# Mutations at the interface of a minibinder and an HPt domain protein

The starting design was a 64-residue, three-helix minibinder against an HPt domain-containing protein from Sphingobacterium. All structures and binding effects here are a prediction model's presumably reasonable estimates, and none was measured.

Target sequence: MNHIDIELINQNMFDSHELIKQFVSMYLIQTPVDLDKLRQALVEGDLQKIGDTAHHIKPTMDYIGAFHLKEKFEELETNSKNEASLDSLRATFGVIDIEMKELLFELEQYEKTI

Starting binder sequence: SEEDEKRLAMVPDFFSMYYDVDEAIAVFERIIDAIARSGDPDDPETREQLEVIRRLARWFKERQ

Co-folded model of the target and the binder:
């Protein structure tokens, strides 16, 4: 696993099989929705929505141990609040989008084992 | 322990991102039912799991 830390997920969910299953299912359902909201905010050029949505997604990276991605969401939030160019914000999101697809694939594979 | 209490707060924080209080309670009650139906009631691990999930459900019930 390159993005997720399975041992950390298990520890955070008290090694409870049923709680782990619920957490992973919720994450896989909701995170693509949150990413679509961020993508739409970038299409619209809405700096406040970009920052707010990045802020919303950011702490979820801690739950699964994706600390490098947490820093990229922090960069996106900070730069949108400092009114960086839309081209720059979209470039940062391009990296996030690729890495989040990899992360979600890892989490889907993990879901099959639990 | 302090780490267990931090984790107990983190799980409700995550669930609160996506569920209202009533929805979260319903989910935890469903998990309690699943554990109770499939687990051995005399198994200490089953009892410990039920205690954790019941504490999580109580966290939300206190906020209704």
């Amino acid at each position: 696993m390159n993005h997720i830390d399975i041992e950390l997920i298990n520890q955070n969910m008290f090694d409870s099989h049923e709680l782990i299953k619920q957490f992973v299912s919720m994450y896989l359902i909701q995170t693509p929705v949150d990413l679509d909201k961020l993508r739409q905010a970038l299409v619209e050029g809405d700096l406040q929505k970009i920052g707010d949505t990045a802020h919303h997604i950011k702490p979820t990276m801690d739950y699964i141990g994706a600390f490098h991605l947490k820093e990229k969401f922090e960069e996106l939030e900070t730069n949108s609040k400092n009114e960086a160019s839309l081209d720059s914000l979209r470039a940062t999101f391009g990296v996030i989008d690729i890495e989040m697809k990899e992360l979600l694939f890892e989490l889907e594979q993990y879901e099959k084992t639990i | 322990s302090e780490e267990d209490e931090k984790r107990l707060a983190m799980v409700p924080d995550f669930f609160s991102m996506y569920y209202d209080v009533d929805e979260a309670i319903a989910v935890f009650e469903r998990i309690i039912d699943a554990i109770a139906r499939s687990g051995d009631p005399d198994d200490p691990e089953t009892r410990e799991q039920l205690e954790v999930i019941r504490r999580l459900a109580r966290w939300f019930k206190e906020r209704q």

The binder's first helix supplied most of the interface. Its early turns lay against target Q11, N12, M13 and the loop residue F14. Further along, the binder's own F14 sat among target F23, M26, Y27, T60 and Y63. The second helix met target E18 and Q22, and the third reached target F14 and L19. All mutations were made in the binder, each time on the best design so far, called the baseline.

## Mutant 1

The mutations were F to L at position 14, in the pocket around target F23, and Y to R at position 18, where tyrosine had touched target M26 and Q30 and hydrogen-bonded to D34. The mutant was predicted to bind much more weakly. Leucine retained only target F23 and Y63, and arginine only M26, suggesting that the aromatic rings had filled this surface better.

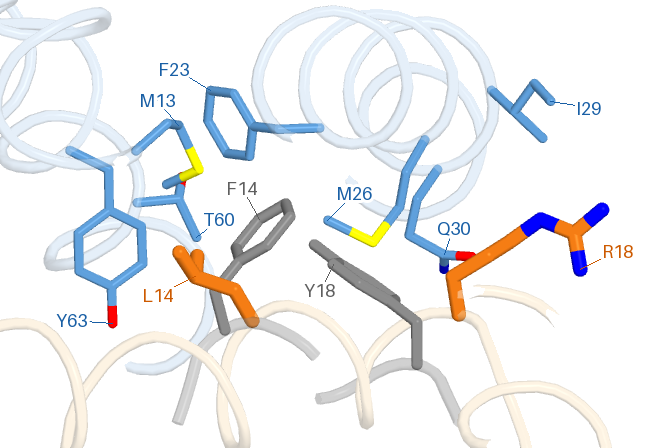
F to L at position 14 and Y to R at position 18 near target F23, M26, Q30 and Y63, with old side chains gray, new ones orange and target residues blue. These views use one predicted model apiece and draw its polar contacts as dashes; the text follows the consensus of the predictions, so the two can differ.

## Mutant 2

This mutant combined R to M at position 7, M to A at position 10 and I to V at position 53. On the target, arginine had contacted Q11, N12 and F14, methionine N12 and Y63, and isoleucine L19. The combination was expected to reduce affinity. Binder M7 kept only target F14, while alanine and valine merely grazed target Y63 and S16, respectively. The shorter side chains probably covered too little surface.

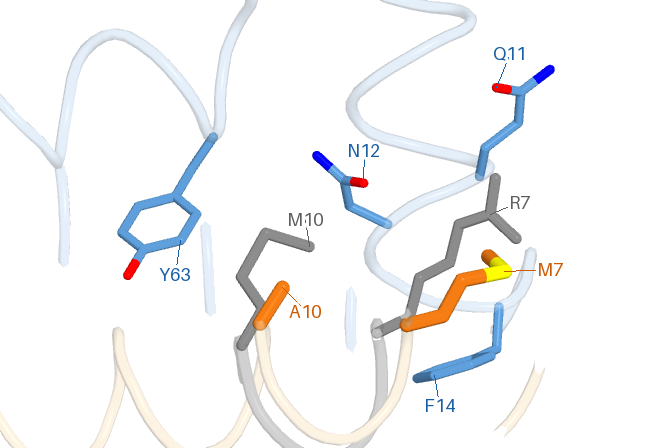
R to M at position 7 and M to A at position 10, with target Q11, N12, F14 and Y63.

## Mutant 3

Y to L at position 18 replaced the partner of target M26, Q30 and D34, and I to Y at position 31 altered a contact with target E18. The pair was predicted to destabilize the complex greatly. No reliable binding position emerged, so loss of the hydrogen bond to target D34 and crowding at position 31 were only possible explanations.

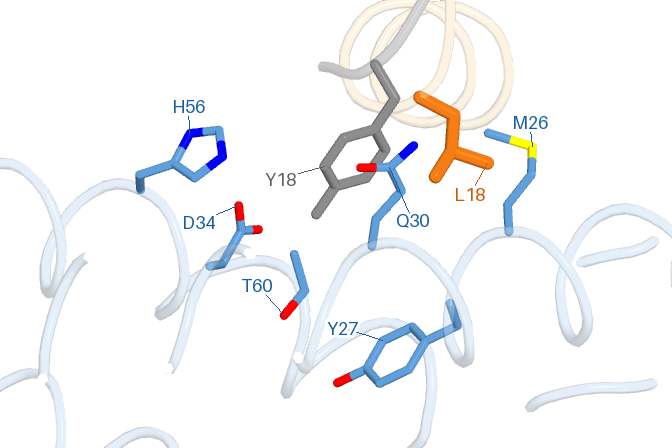
Y to L at position 18, overlaid on the baseline pose near target M26, Q30 and D34.

## Mutant 4

R to K at position 7 was paired with L to M at position 8. Both original residues had rested on target F14, and arginine also on Q11 and N12. This mutant was predicted to bind more tightly and became the baseline. Lysine contacted target Q11 and F14, and methionine stayed on target F14. With no new partners, the contacts did not explain the gain.

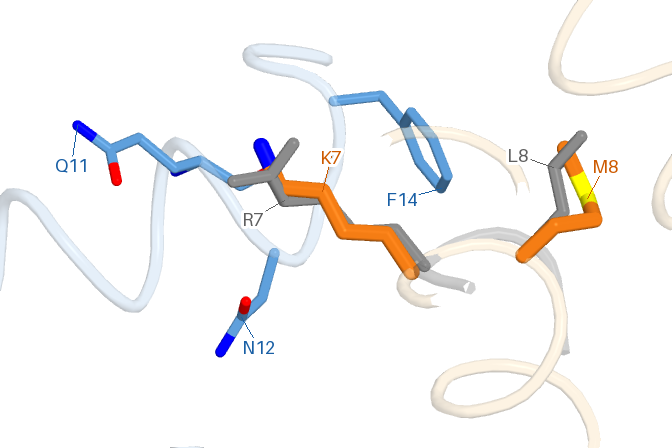
R to K at position 7 and L to M at position 8, beside target Q11, N12 and F14.

## Mutant 5

A to G at position 34 removed a methyl group lying against target E18, and E to Q at position 45 changed a residue with no consistent target contact. Weaker binding was predicted. Glycine lost the contact and glutamine only brushed target D15. Binder V11 also left target L19, and new hydrogen bonds from binder R30 and Q49 apparently did not compensate.

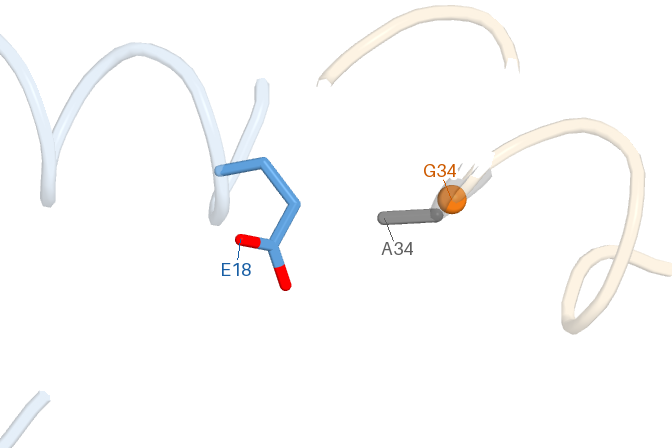
A to G at position 34, beside target E18.

## Mutant 6

The mutations were K to A at position 7, V to T at position 52 and L to W at position 56. On the target, lysine had touched Q11 and F14, valine F14, and leucine, faintly, L19. Together they were expected to reduce affinity sharply. All three new residues reached target F14, but binder F15 lost target M26 and binder I53 lost target L19. The bulky tryptophan, now on target L19, may have displaced its neighbors.

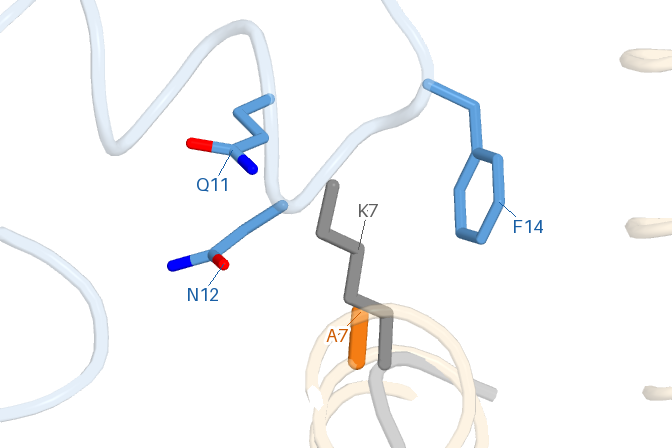
K to A at position 7, with target Q11, N12 and F14.

## Mutant 7

V to I at position 11 enlarged a residue touching target M13 and L19. Y to R at position 19 replaced a loop residue that hydrogen-bonded to target Q22 and lay on M26. The mutant was predicted to bind far more weakly. It could not be placed reliably on the target, leaving the cause unresolved.

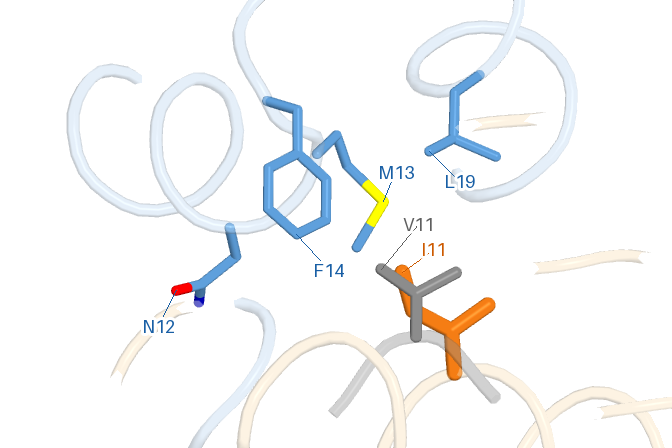
V to I at position 11, near target M13, F14 and L19.

## Mutant 8

D to A at position 4, F to W at position 14 and A to Q at position 34 were made together. Aspartate had grazed target F14, phenylalanine had filled the pocket, and alanine had met target E18. A large destabilization was predicted. Binder A4 made no lasting contact and glutamine kept target E18. Tryptophan held target F23, M26 and Y63 but lost Y27 and T60, suggesting that the larger ring fitted poorly.

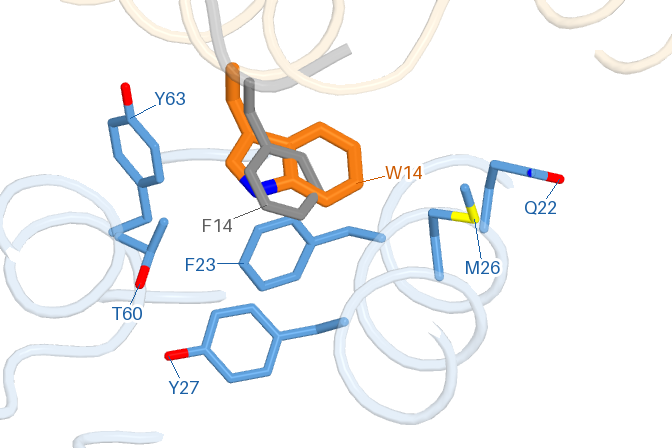
F to W at position 14, among target F23, M26, Y27, T60 and Y63.

## Mutant 9

M to E at position 8 put a charge at a contact with target F14, and F to I at position 14 again replaced the pocket residue. These mutations were expected to reduce affinity greatly. Glutamate still touched target F14. Isoleucine gained target M13 but lost M26, Y27 and T60, and binder Y18 lost its hydrogen bond to target D34. A branched side chain probably could not span the pocket as phenylalanine had.

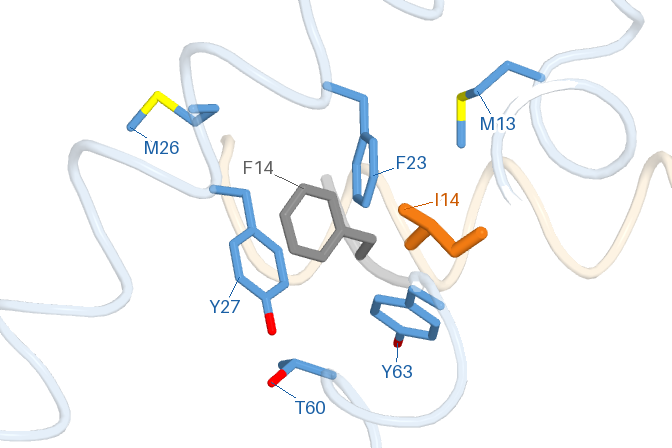
F to I at position 14, among target M13, F23, M26, Y27, T60 and Y63.

## Mutant 10

K to R at position 6, previously without a stable target partner, accompanied V to I at position 11, which had touched target M13 and L19. The pair was predicted to stabilize the complex and was carried forward. Arginine hydrogen-bonded to target N12, isoleucine lay against target M13 and F14, and binder D4 settled onto target F14. Either mutation may have improved the fit near this loop. Tolerance of isoleucine here pointed to position 19 as the likelier problem in mutant 7.

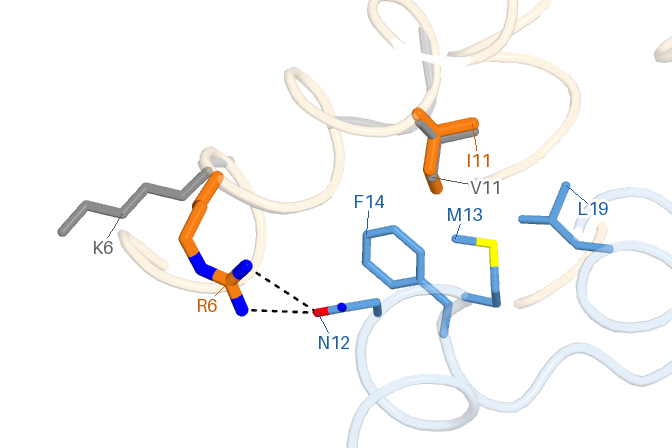
V to I at position 11 and K to R at position 6, with target N12, M13, F14 and L19.

## Mutant 11

This mutant carried K to E at position 7, F to Y at position 28 and A to I at position 34. In the baseline, lysine touched target Q11, N12 and F14 and hydrogen-bonded to the Q11 backbone. Phenylalanine skimmed target L19, and alanine met target E18. Much weaker binding was predicted, with no dependable arrangement of the complex. Glutamate could not donate lysine's hydrogen bond, although added bulk on the second helix may also have mattered.

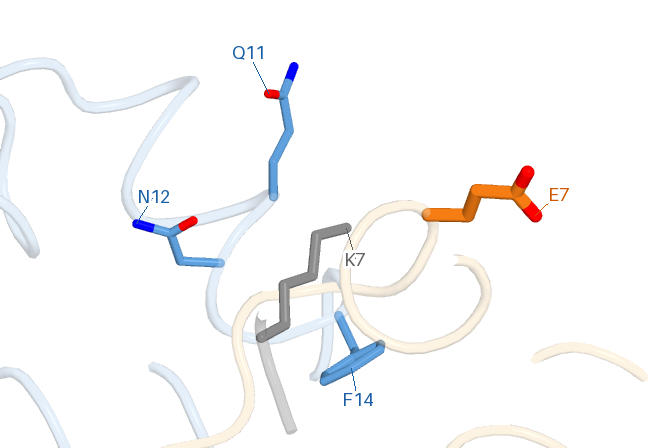
K to E at position 7, overlaid on the baseline pose near target Q11, N12 and F14.

## Mutant 12

I to F at position 11 changed the contact with target M13 and F14, while F to T at position 14 changed the pocket residue. The mutations were predicted to destabilize the complex severely. The binder's placement was uncertain, but a small, polar threonine seemed ill suited to a largely aromatic pocket.

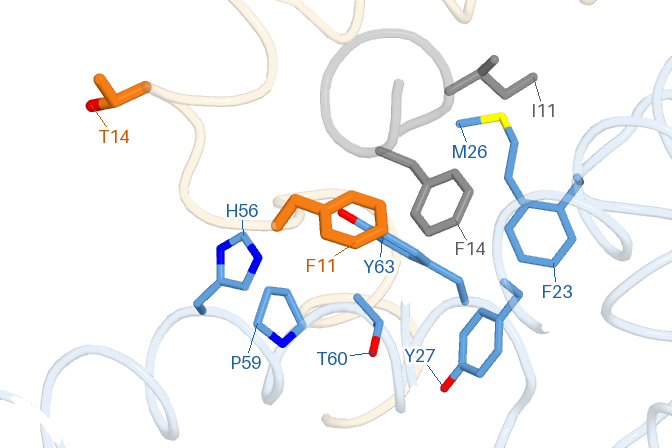
F to T at position 14 and I to F at position 11, overlaid on the baseline pose with target F23, M26, Y27, T60 and Y63.

## Mutant 13

Y to W at position 19 was combined with I to V at position 31. Tyrosine had engaged target Q22 and M26, and isoleucine target E18, L19 and Q22. A steep drop in affinity was expected, and the model gave no trustworthy pose. Loss of the tyrosine hydroxyl or thinner packing by valine could each have contributed.

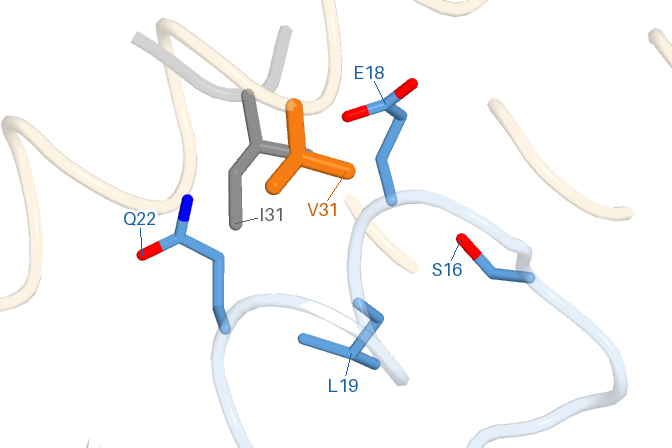
I to V at position 31, near target S16, E18, L19 and Q22.

## Mutant 14

The mutations were M to R at position 17, E to Q at position 45 and E to H at position 48. Methionine had rested on target H56 and T60, whereas neither glutamate had a steady partner on the target. The set was expected to enhance affinity and became the baseline.

Arginine preserved that packing and added hydrogen bonds to the side chain and backbone of target H56. Binder D13 gained one to target Y63, though the second helix lost some packing. Glutamine and histidine only brushed target D15 and F14, respectively. Arginine's bonds were a plausible cause, but removing negative charge near target D15 may also have helped.

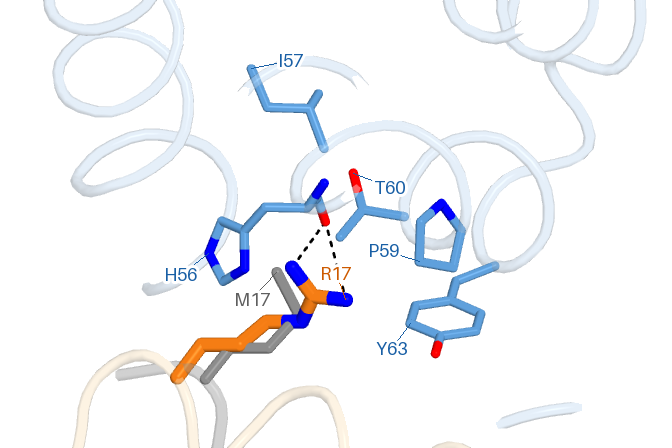
M to R at position 17, with target H56, P59, T60 and Y63.

## Mutant 15

D to E at position 13, A to G at position 34 and S to N at position 38 came next. Aspartate had hydrogen-bonded to target Y63, alanine had grazed target E18, and serine had no regular contact. Predicted affinity was essentially unchanged, and the baseline was kept. Glutamate maintained the bond, while the other two stayed clear of the target. Glycine perhaps cost less than in mutant 5 because alanine's contact was now marginal.

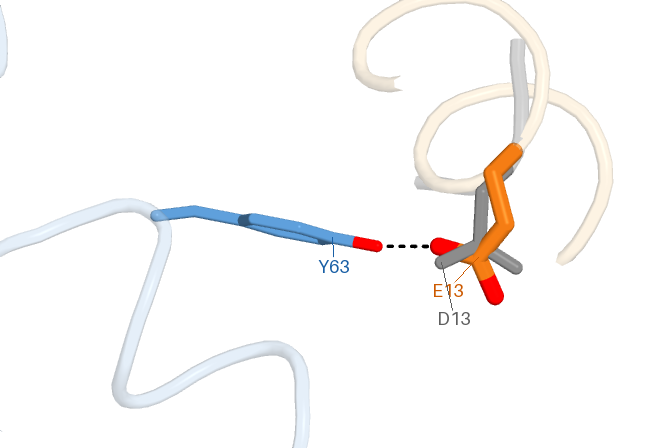
D to E at position 13, beside target Y63.

## Mutant 16

D to R at position 13 reversed the charge on the partner of target Y63, and F to L at position 28 shortened a residue just reaching target L19. This mutant was predicted to bind much more weakly. Arginine lost the hydrogen bond and leucine made no stable contact. Binder F14, F15 and Y18 also lost target T60, Q22 and D34, respectively, suggesting a shift of the first helix.

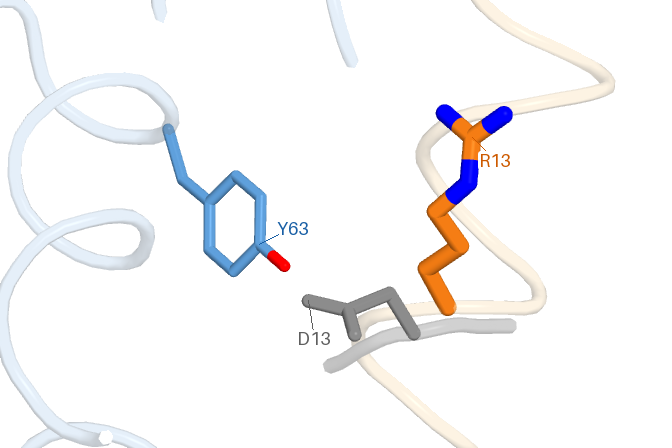
D to R at position 13, beside target Y63.

## Mutant 17

D to E at position 13, the hydrogen-bond partner of target Y63, recurred with D to T at position 20, a loop site lacking steady target contact. The complex was predicted to be about as stable, so the baseline stood. Glutamate again bonded to target Y63 and threonine found no partner, suggesting that either acidic residue served at position 13.

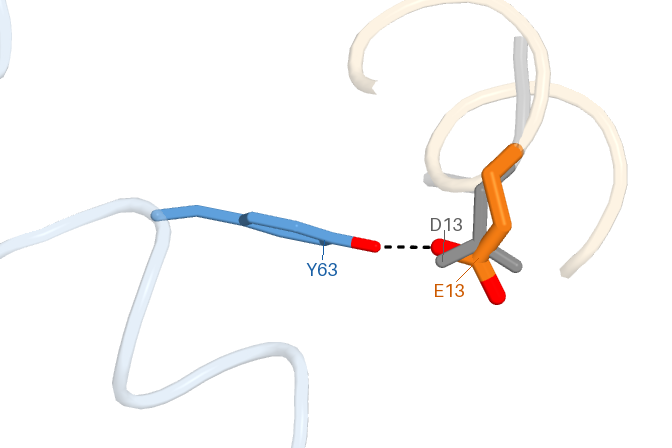
D to E at position 13, shown with target Y63.

## Mutant 18

K to H at position 7 replaced the residue spanning target Q11, N12 and F14, and H to W at position 48 enlarged one at the edge of target F14. The pair was expected to reduce affinity. Histidine hydrogen-bonded to target N12 but gave up Q11. Tryptophan lay against target F14 while binder D4 and M8 left it, so the new packing apparently came at the expense of the old.

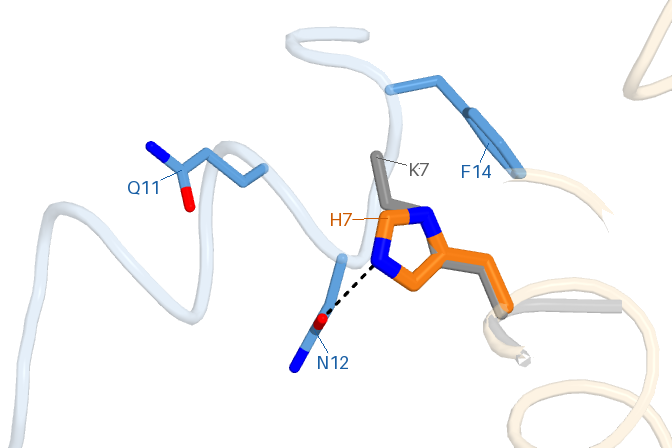
K to H at position 7, with target Q11, N12 and F14.

## Mutant 19

R to Y at position 17 was joined by I to V at position 31. Arginine had bonded to target H56 and touched T60, and isoleucine had contacted target E18 and L19. The mutations were predicted to destabilize the complex strongly. Valine kept both partners, but tyrosine only leaned on target H56, and binder F15 and Y19 lost their interactions with target Q22. The missing hydrogen bonds probably mattered, although valine, also present in mutant 13, could not be excluded.

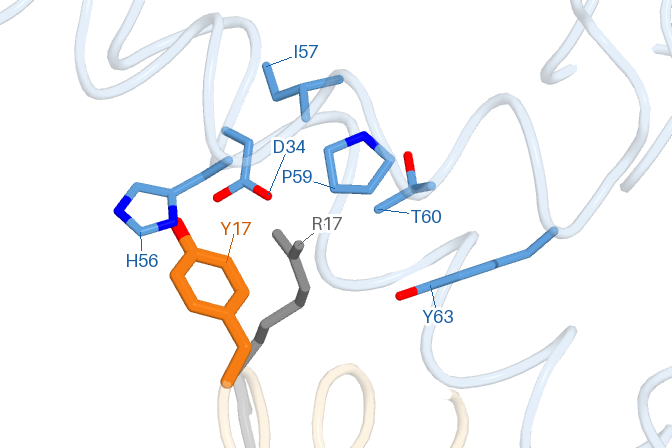
R to Y at position 17, near target D34, H56, T60 and Y63.

## The resulting design and the target's preferences

Mutant 14 was the best design overall and was predicted to bind far more tightly than the start, with a confidently modelled interface. Its new residues were R6, K7, M8, I11, R17, Q45 and H48.

Final binder sequence: SEEDERKMAMIPDFFSRYYDVDEAIAVFERIIDAIARSGDPDDPQTRHQLEVIRRLARWFKERQ

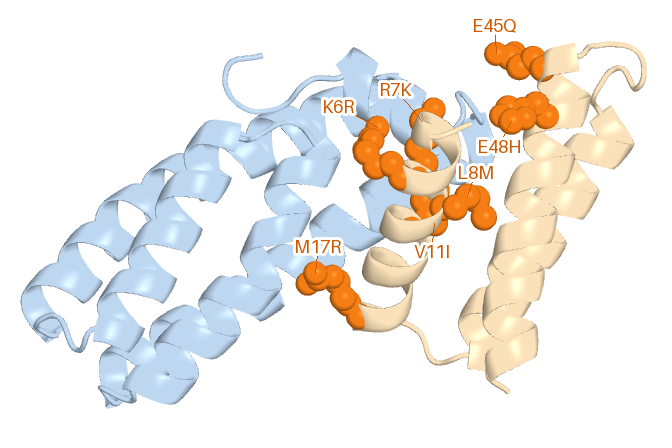
The final complex, with the target pale blue, the binder pale orange and side chains that differ from the start as orange spheres.

The predictions favored an interface carried by the binder's first helix, with phenylalanine at position 14 in the pocket of target F23, M26, Y27, T60 and Y63. Around it, they favored side chains that both packed and hydrogen-bonded: arginine at 17 for target H56, and tyrosines at 18 and 19 for target D34 and Q22. Either acidic residue at 13 suited target Y63. Along target Q11 to F14, the preferred design had long hydrogen-bond donors at 6 and 7 and nonpolar side chains at 8, 10 and 11, while binder F15, I31 and I53 covered target L19.

The predictions disfavored mutants with smaller, branched or bulkier residues at 14, replacements for either tyrosine, reversed charge at 7 or 13, or valine or tyrosine at 31. Because every mutant combined mutations, these preferences for single positions remained inferences.